Designing a nanobody against ribosome-associated translation inhibitor RaiA

The nanobody covers a helical face of RaiA from Gemmatimonadota, together with the neighbouring N-terminal loop. The surface mixes a row of acidic side chains with exposed leucine, isoleucine, methionine and proline residues. All structures here are computed, and each statement about binding is a prediction drawn from a modeled interface, with nothing measured.

Target sequence: MDVPPEIAFRGLEPTDALKSRILEGIDDLEEVHSRMVSCRVVVEDTTPGRTSGKVFRVRVDVGIPGNSLVVDWKPETDDDVVDADQAIRNAFSVARRRLRKAGEKTRAGL

Starting nanobody: QVQLQESGGGLVQAGGSLRLSCAASGNTSSIFIMGWYRQAPGKEREFVAAIFRNGYTEYADSVKGRFTISRDNAKNTVYLQMNSLKPEDTAVYYCASARLKYWGQGTQVTVSS

Folding the sequences together gives this model.
């Protein structure tokens, strides 16, 4: 990866556990696509006034040569609400799958 | 496969310093992020510091300003310089890839008051 990753937390404290989860996710993406040039991760508490039932949004912006990929993960329903750790895992799972597909298209286009 | 070997642990008085080393061998070309983690008796493992191949670093809040992670890519070695040590830093320190797929055996750090 050519530039330092950007990691931001909005409306919640950046705990060591969440930082570690994000670093694990970024490493997984670099394994899937070795030509990744940039990565920006934003974790947001969209419900800052609540003490329980918080809704987290996770955005993963990945730069690859000639293109970019954006994952903007949020729960689809109230039944899908998860904590920040699980929201991060969910966002990176989506990003990993999409980045793998982008790598397959590049190989096929050779 | 990757093998990781930690060294540099020991007993030190509070306020003292130690330098940990992690030598990586095997197929290290696929490892982009290396880190240090620690585990005290009866507690879960916690993140300490990580370094990317490009030199970017992240730290746990509890060690920021006291610990410095660095790497020598030519030697496939990652270092943790630990200054201003506190009894709360007492743990087994593990070198690992960020995905936690490859782990060393750990090195004991004991900080006495």
């Amino acid at each position: 990866m050519d530039v330092p990753p950007e990691i931001a937390f909005r409306g919640l404290e950046p705990t060591d556990a969440l930082k570690s989860r994000i670093l694990e996710g970024i490493d997984d993406l670099e394994e899937v696509h070795s030509r990744m040039v940039s990565c920006r991760v934003v974790v947001e508490d969209t419900t800052p006034g609540r003490t329980s039932g918080k809704v987290f949004r996770v955005r993963v912006d990945v730069g690859i040569p000639g293109n970019s990929l954006v994952v903007d993960w949020k729960p689809e329903t109230d039944d899908d609400v998860v904590d920040a750790d699980q929201a991060i895992r969910n966002a990176f799972s989506v990003a990993r799958r999409r980045l793998r597909k982008a790598g397959e298209k590049t190989r096929a286009g050779l | 496969q990757v093998q990781l070997q930690e060294s540099g642990g020991g007993l030190v008085q509070a306020g003292g310093s130690l330098r940990l080393s992690c030598a990586a061998s095997g197929n290290t070309s696929s490892i982009f992020i290396m880190g240090w983690y620690r585990q005290a008796p009866g507690k879960e493992r916690e993140f300490v510091a990580a370094i990317f191949r490009n030199g970017y670093t992240e730290y746990a809040d509890s060690v920021k300003g006291r610990f410095t992670i660095s790497r020598d890519n030519a030697k496939n070695t990652v270092y943790l310089q630990m200054n201003s040590l506190k009894p709360e830093d007492t743990a087994v320190y593990y070198c690992a890839s960020a995905r936690l797929k490859y782990w060393g055996q750990g090195t004991q750090v004991t900080v006495s008051s």

Residues are numbered sequentially along each chain, without an antibody numbering scheme. Each candidate is made from the template, meaning the best design so far, and all edits are in the binder.

With F52V+R99S, the nanobody is expected to be a much stronger binder. In CDR2, Phe52 lies against target Met1, Pro5, Leu23 and Ile26, whereas valine reaches only Pro5. In CDR3, Arg99 forms salt bridges with target Asp27 and Glu31; serine instead hydrogen-bonds to Asp27 through both side chain and backbone. Binder Phe32 also gains contact with target Met1 and Asp27. A closer fit around Asp27 may outweigh the lost charge pairing, though the edits are not separated. This candidate becomes the template.

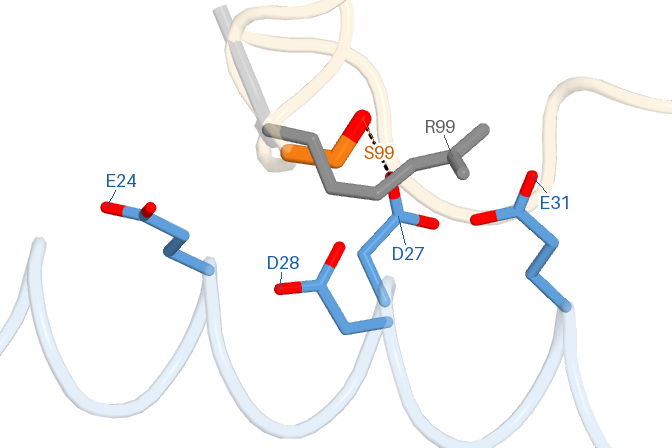
R99S beside target Asp27, Asp28 and Glu31, with the old side chain gray, the new one orange and target residues blue. Each close-up shows one of several predicted models, with close polar atoms joined by dashes; the description keeps to bonds found in a majority of the models.

N54D+Y56L+E58Y, all in CDR2, leaves expected binding about the same. Asn54 hydrogen-bonds to the backbone of target Met1 and Val3, while aspartate simply rests against Pro4. Leu56 keeps target Pro4 but loses Pro5, and Tyr58 adds target Ile7 to the existing Leu23 contact. Gains and losses may cancel, and the template stays.

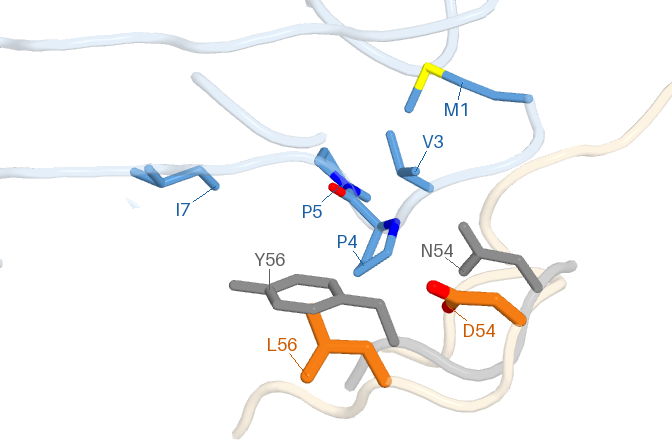
N54D and Y56L near target Met1, Val3, Pro4 and Pro5.

Y56F+L100R is expected to bind about as well as the template. Phe56 covers target Pro4 and Pro5 as tyrosine does, suggesting that the hydroxyl matters little. In CDR3, Leu100 touches target Glu24; arginine adds a salt bridge there and a hydrogen bond to Ser20, but approaches the like charge of target Arg21. Neither edit is kept.

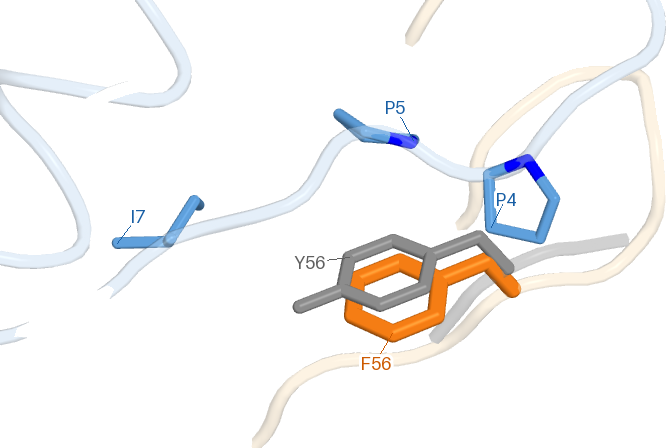
Y56F beside target Pro4, Pro5 and Ile7.

A much weaker binder is expected from I33W+S99Y. Ile33 in CDR1 sits against target Ile26 and Asp27, and both it and binder Ser99 hydrogen-bond to Asp27. The candidate has no reliable modeled placement, so its contacts are unknown, but large aromatic rings plausibly crowd this close approach to the helix.

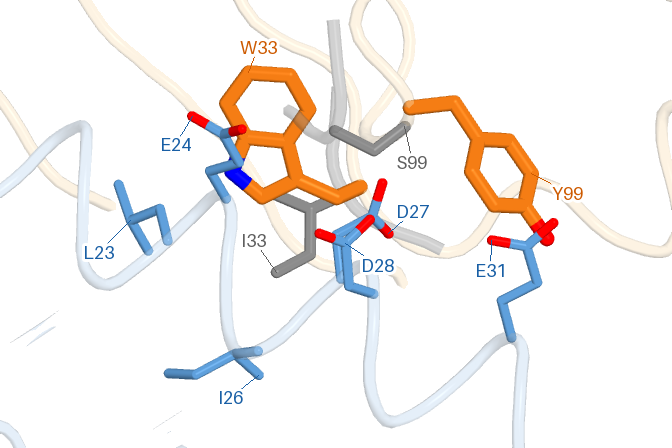
S99Y and I33W laid onto the template's pose, near target Leu23, Ile26 and Asp27.

V52F+S99R+L100R is expected to be a much weaker binder. Phe52 regains target Met1 and Leu23, Arg99 again pairs with target Asp27 and Glu31, and Arg100 pairs with Glu24. However, the Ser99 hydrogen bonds disappear, and binder Phe32 loses target Met1 and Asp27. Added salt bridges evidently do not guarantee a better prediction, even on an acidic helix.

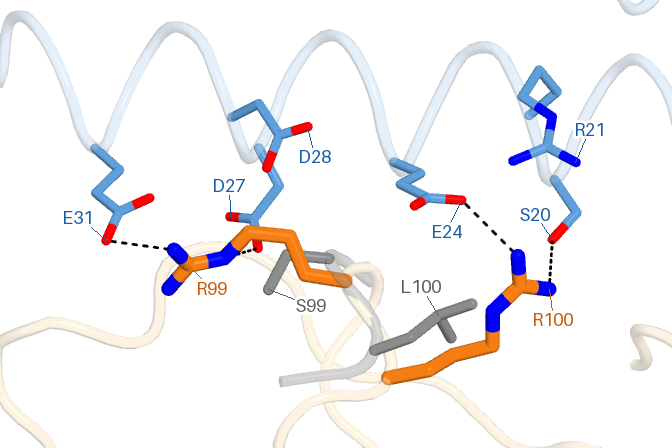
S99R and L100R with target Ser20, Arg21, Glu24, Asp27 and Glu31.

For F32R+Y56L, the expectation is a far weaker binder. In the template, Phe32 of CDR1 contacts target Met1, Asp27 and Glu30, and Tyr56 covers target Pro4 and Pro5. The candidate cannot be placed with confidence. Since Leu56 is tolerated in an earlier combination, suspicion falls on the charged replacement for Phe32.

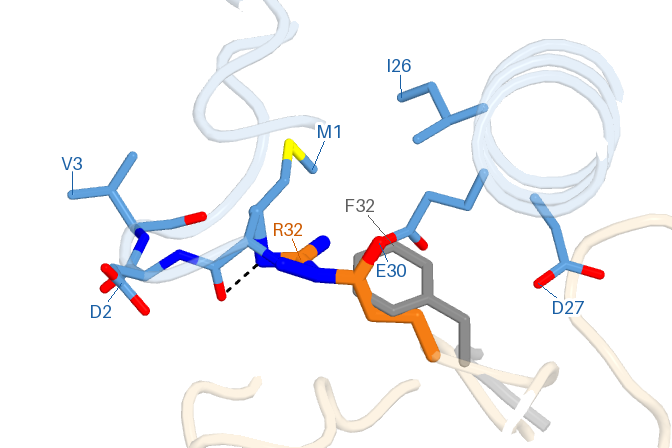
F32R near target Met1, Asp27 and Glu30.

E58Q+K101L is also expected to bind much more weakly. Glu58 rests on target Leu23, and Lys101 in CDR3 forms a salt bridge with target Glu31. No dependable complex emerges. Leucine cannot supply that charge pair, which is a plausible cause, although the glutamine may contribute.

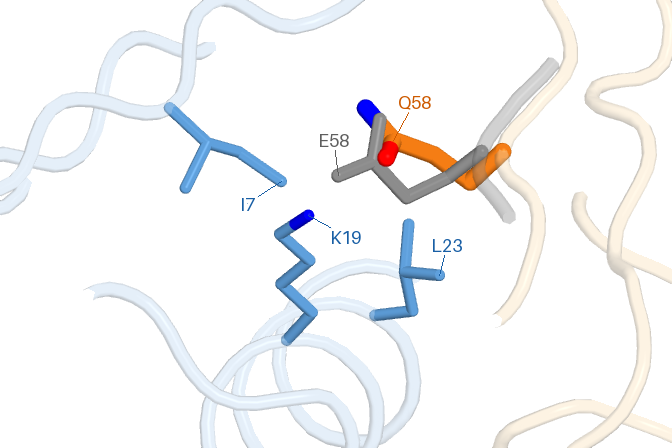
E58Q beside target Ile7, Lys19 and Leu23.

F32N+N54T+A98G gives what is expected to be a much weaker binder. It replaces the ring at binder position 32, changes the Asn54 side chain that bonds to the target's N-terminal backbone, and removes the Ala98 methyl from beside target Leu23 and Asp27. Its position on the target is uncertain, and the loss cannot be assigned to one edit.

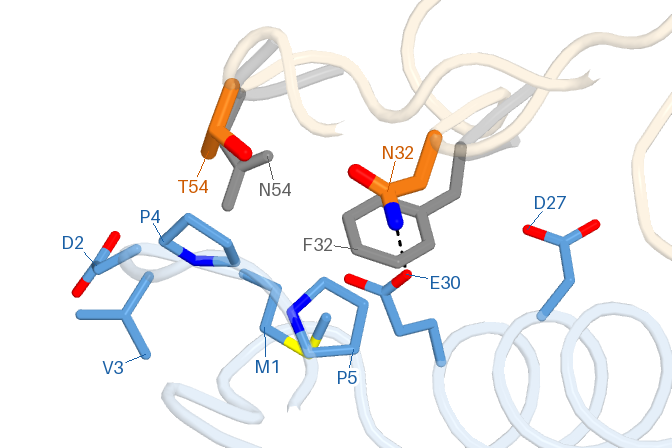
F32N and N54T near target Met1, Val3, Asp27 and Glu30.

F32L+M34V+L100G is expected to be a stronger binder. Leu32 keeps contact with target Met1 and Glu30, and its backbone hydrogen-bonds to Asp27. Position 34 in CDR1 has no steady target contact before or after, and Gly100 gives up target Glu24. Elsewhere, binder Arg53 gains a salt bridge to target Glu30, binder Ile33 reaches Leu23, and the backbone of binder Ala98 bonds to Asp27, although Asn54 loses its bond to target Met1. The smaller side chains may let the loops settle against the helix. All three edits enter the template.

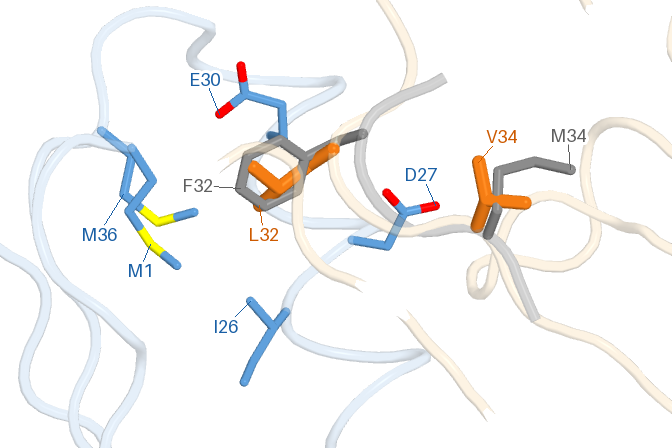
F32L and M34V with target Met1, Ile26, Asp27 and Glu30.

With R53H+S99H, expected binding is much weaker. The edits replace the CDR2 arginine that pairs with target Glu30 and the serine that bonds to target Asp27. The model finds no trustworthy arrangement, but histidine, mostly neutral and bulkier than serine, seems a poor substitute in either role.

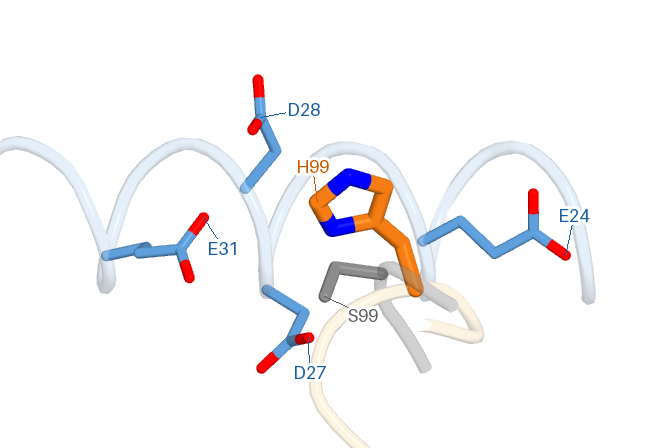
S99H beside target Glu24, Asp27, Asp28 and Glu31.

A stronger binder is expected from T28I+S29A+V52F. The CDR1 positions 28 and 29 make no lasting target contact in either form. Where Val52 touches only target Pro5, phenylalanine spans Met1, Pro5, Leu23 and Ile26, while binder Leu32 loses its Met1 contact and its bond to Asp27. Filling this hydrophobic patch is the likeliest source of the gain, which suggests that the earlier success of F52V+R99S owes more to the serine. This candidate becomes the template.

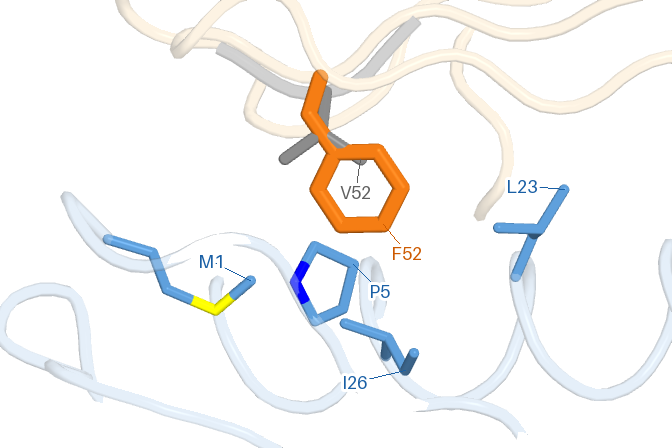
V52F among target Met1, Pro5, Leu23 and Ile26.

A98S+S99D is expected to be a weaker binder. Ser98 preserves the contacts that alanine makes with target Leu23 and Asp27. Asp99 keeps the backbone hydrogen bond to Asp27 but loses the side-chain one, and it puts a negative charge near target Asp27, Asp28 and Glu31. Repulsion is a reasonable explanation.

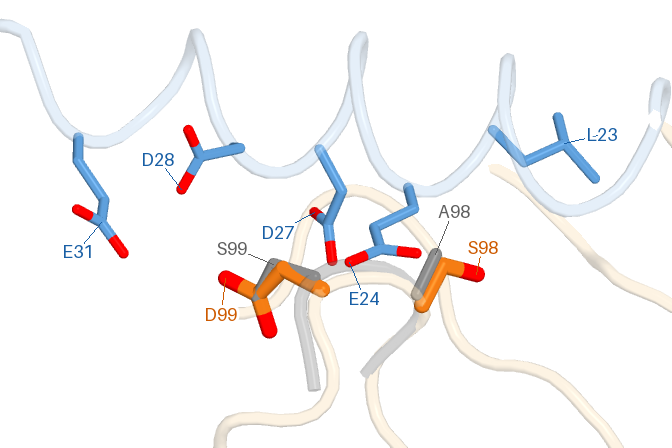
S99D and A98S near target Leu23, Asp27, Asp28 and Glu31.

Expected binding falls sharply with L32Q+A50K+Y56L. In the template, Leu32 meets target Glu30, Tyr56 meets target Pro5, and Ala50 in CDR2 just grazes target Leu23. The candidate has no convincing bound model. A long, charged lysine may fit badly beside the hydrophobic patch, but the other edits could also matter.

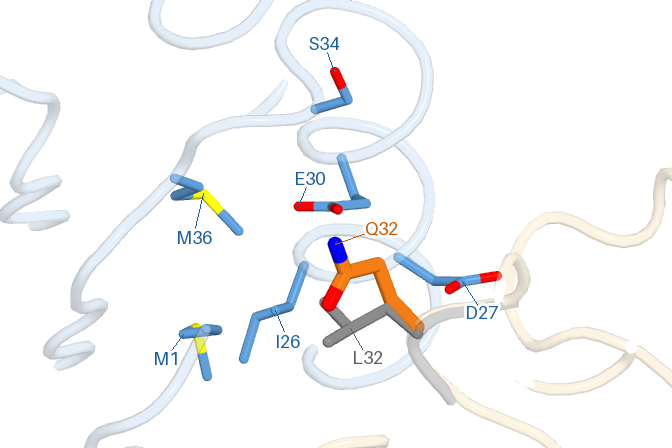
L32Q laid onto the template's pose, near target Met1, Ile26 and Glu30.

R53L+N54M+A98R is expected to be a far weaker binder. The CDR2 edits remove the groups that pair with target Glu30 and hydrogen-bond to the backbone of Val3. Arginine at binder position 98 probably needs more room than alanine occupies against target Leu23 and Asp27. Without a reliable placement, these remain inferences.

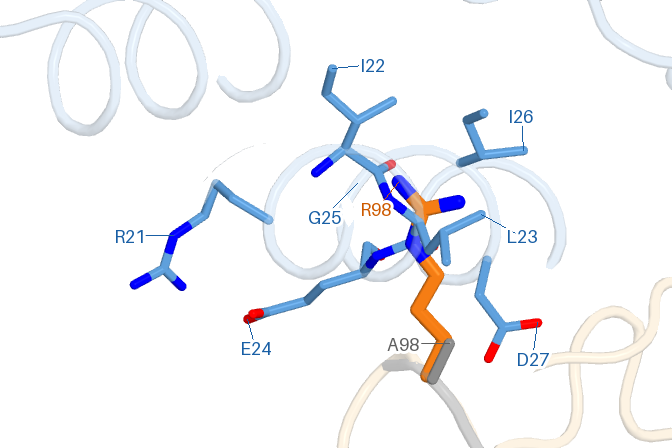
A98R laid onto the template's pose, beside target Leu23, Glu24 and Asp27.

L32I+Y56N makes for a much weaker expected binder. Ile32 adds target Met1 and Asp27 to the Glu30 contact, and Asn56 adds target Pro4 and a hydrogen bond to the Pro5 backbone. Meanwhile, binder Phe52 loses target Met1, Ala98 loses its bond to target Asp27, and Ser99 loses target Asp28. The local gains may disturb the wider fit, though the contacts do not readily explain so large a drop.

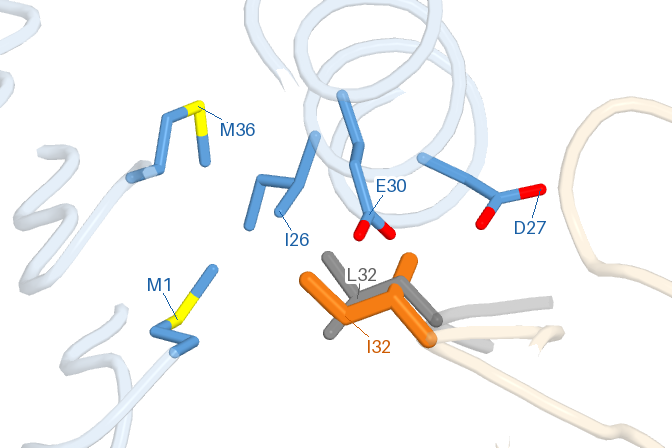
L32I with target Met1, Asp27 and Glu30.

A much weaker binder is expected of A50M+Y56G+K101Y. Methionine adds bulk where Ala50 only brushes target Leu23, glycine removes the ring lying on target Pro5, and tyrosine cannot form the salt bridge to target Glu31. The new contacts cannot be modeled with confidence. As with K101L, replacing the lysine accompanies a large loss, but other edits cloud the cause.

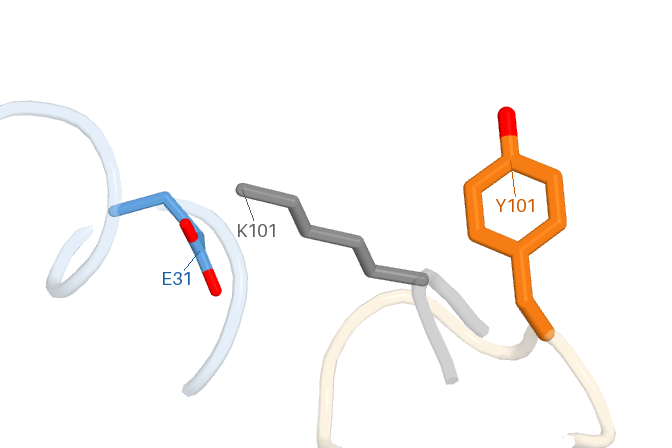
K101Y laid onto the template's pose, next to target Glu31.

I31Y+S97D+S99K is expected to bind more weakly. Ile31 in CDR1 and Ser97 in CDR3 both lie at the edge of target Asp27; Tyr31 makes no steady contact, and Asp97 brings a like charge close to it. Lys99 trades the serine's side-chain hydrogen bond for a salt bridge to Asp27, and binder Ile33 loses its backbone bond to the same residue. The new charge pair apparently does not repay the disruption.

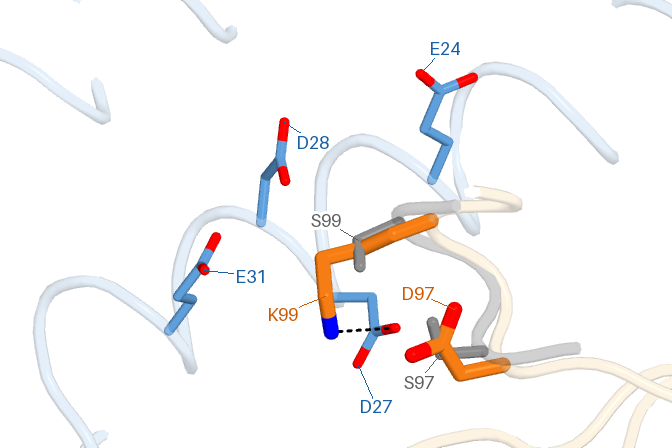
S99K and S97D near target Glu24, Asp27, Asp28 and Glu31.

With L32D+F52V+S97H, the nanobody is expected to be a much weaker binder. Asp32 still touches target Glu30 but places a negative charge near both it and Asp27. Val52 retreats from the hydrophobic patch to target Pro5 alone, and His97, like serine, hardly reaches target Asp27. Binder Ala98 loses its Leu23 contact and its bond to Asp27. Repulsion and lost packing probably outweigh a new salt bridge from binder Glu58 to target Lys19.

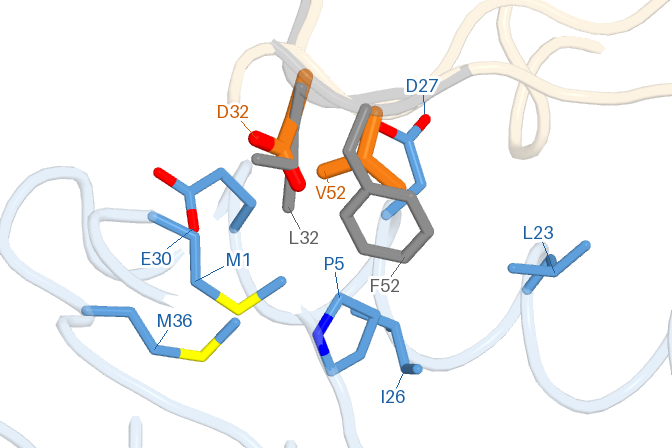
L32D and F52V with target Met1, Pro5, Leu23, Asp27 and Glu30.

A29L+G100K leaves expected binding essentially unchanged. Binder position 29 still has no steady target contact, and Lys100 only skims target Ser20 and Glu24, where glycine makes no lasting contact. Both positions appear peripheral, and the template stays.

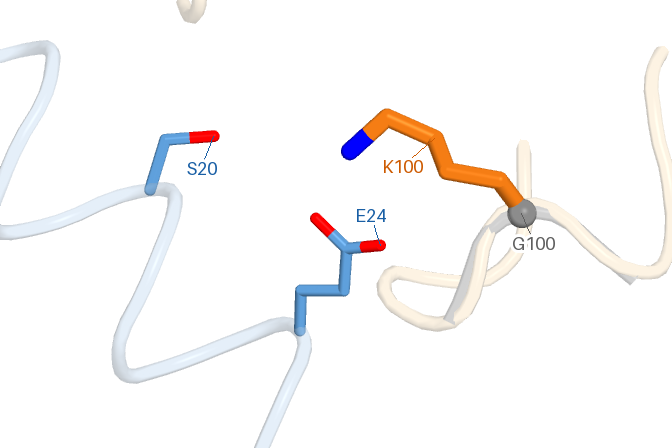
G100K near target Ser20 and Glu24.

The best design overall is the template produced by T28I+S29A+V52F. It differs from the start by T28I+S29A+F32L+M34V+R99S+L100G, with Phe52 restored. Its interface is modeled with confidence, and it is expected to be a much stronger binder than the starting nanobody.

Final sequence: QVQLQESGGGLVQAGGSLRLSCAASGNIASILIVGWYRQAPGKEREFVAAIFRNGYTEYADSVKGRFTISRDNAKNTVYLQMNSLKPEDTAVYYCASASGKYWGQGTQVTVSS

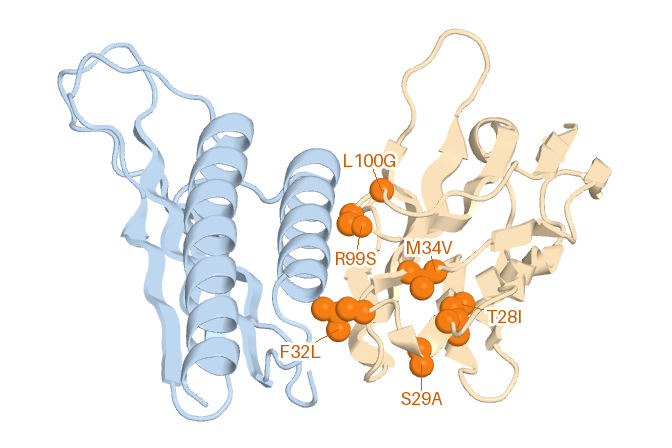
The whole final complex, with the target pale blue, the binder pale orange and the side chains that differ from the start as orange spheres.

Against this target, the predictions favor a close, hydrogen-bonded fit around Asp27, supplied by the backbones of binder Ile33, Ala98 and Ser99 and by the small serine hydroxyl. They favor hydrophobic cover beside it: binder Phe52 over target Met1, Pro5, Leu23 and Ile26, leucine at binder position 32, and a ring or similar nonpolar group at 56. Positive charge appears best placed at binder Arg53 and Lys101, facing target Glu30 and Glu31. Binder Phe47 and residues 59 to 61 cover the start of the helix, but no edit tests them. Binder positions 29 and 100 appear permissive.

The predictions disfavor bulky or charged residues at binder position 99, acidic residues at 32 or 97, polar replacements at 32, added bulk at 33, 50 or 98, and removal of Arg53 or Lys101. Because every candidate combines edits, these preferences are patterns across the predictions and do not isolate the effect of any single residue.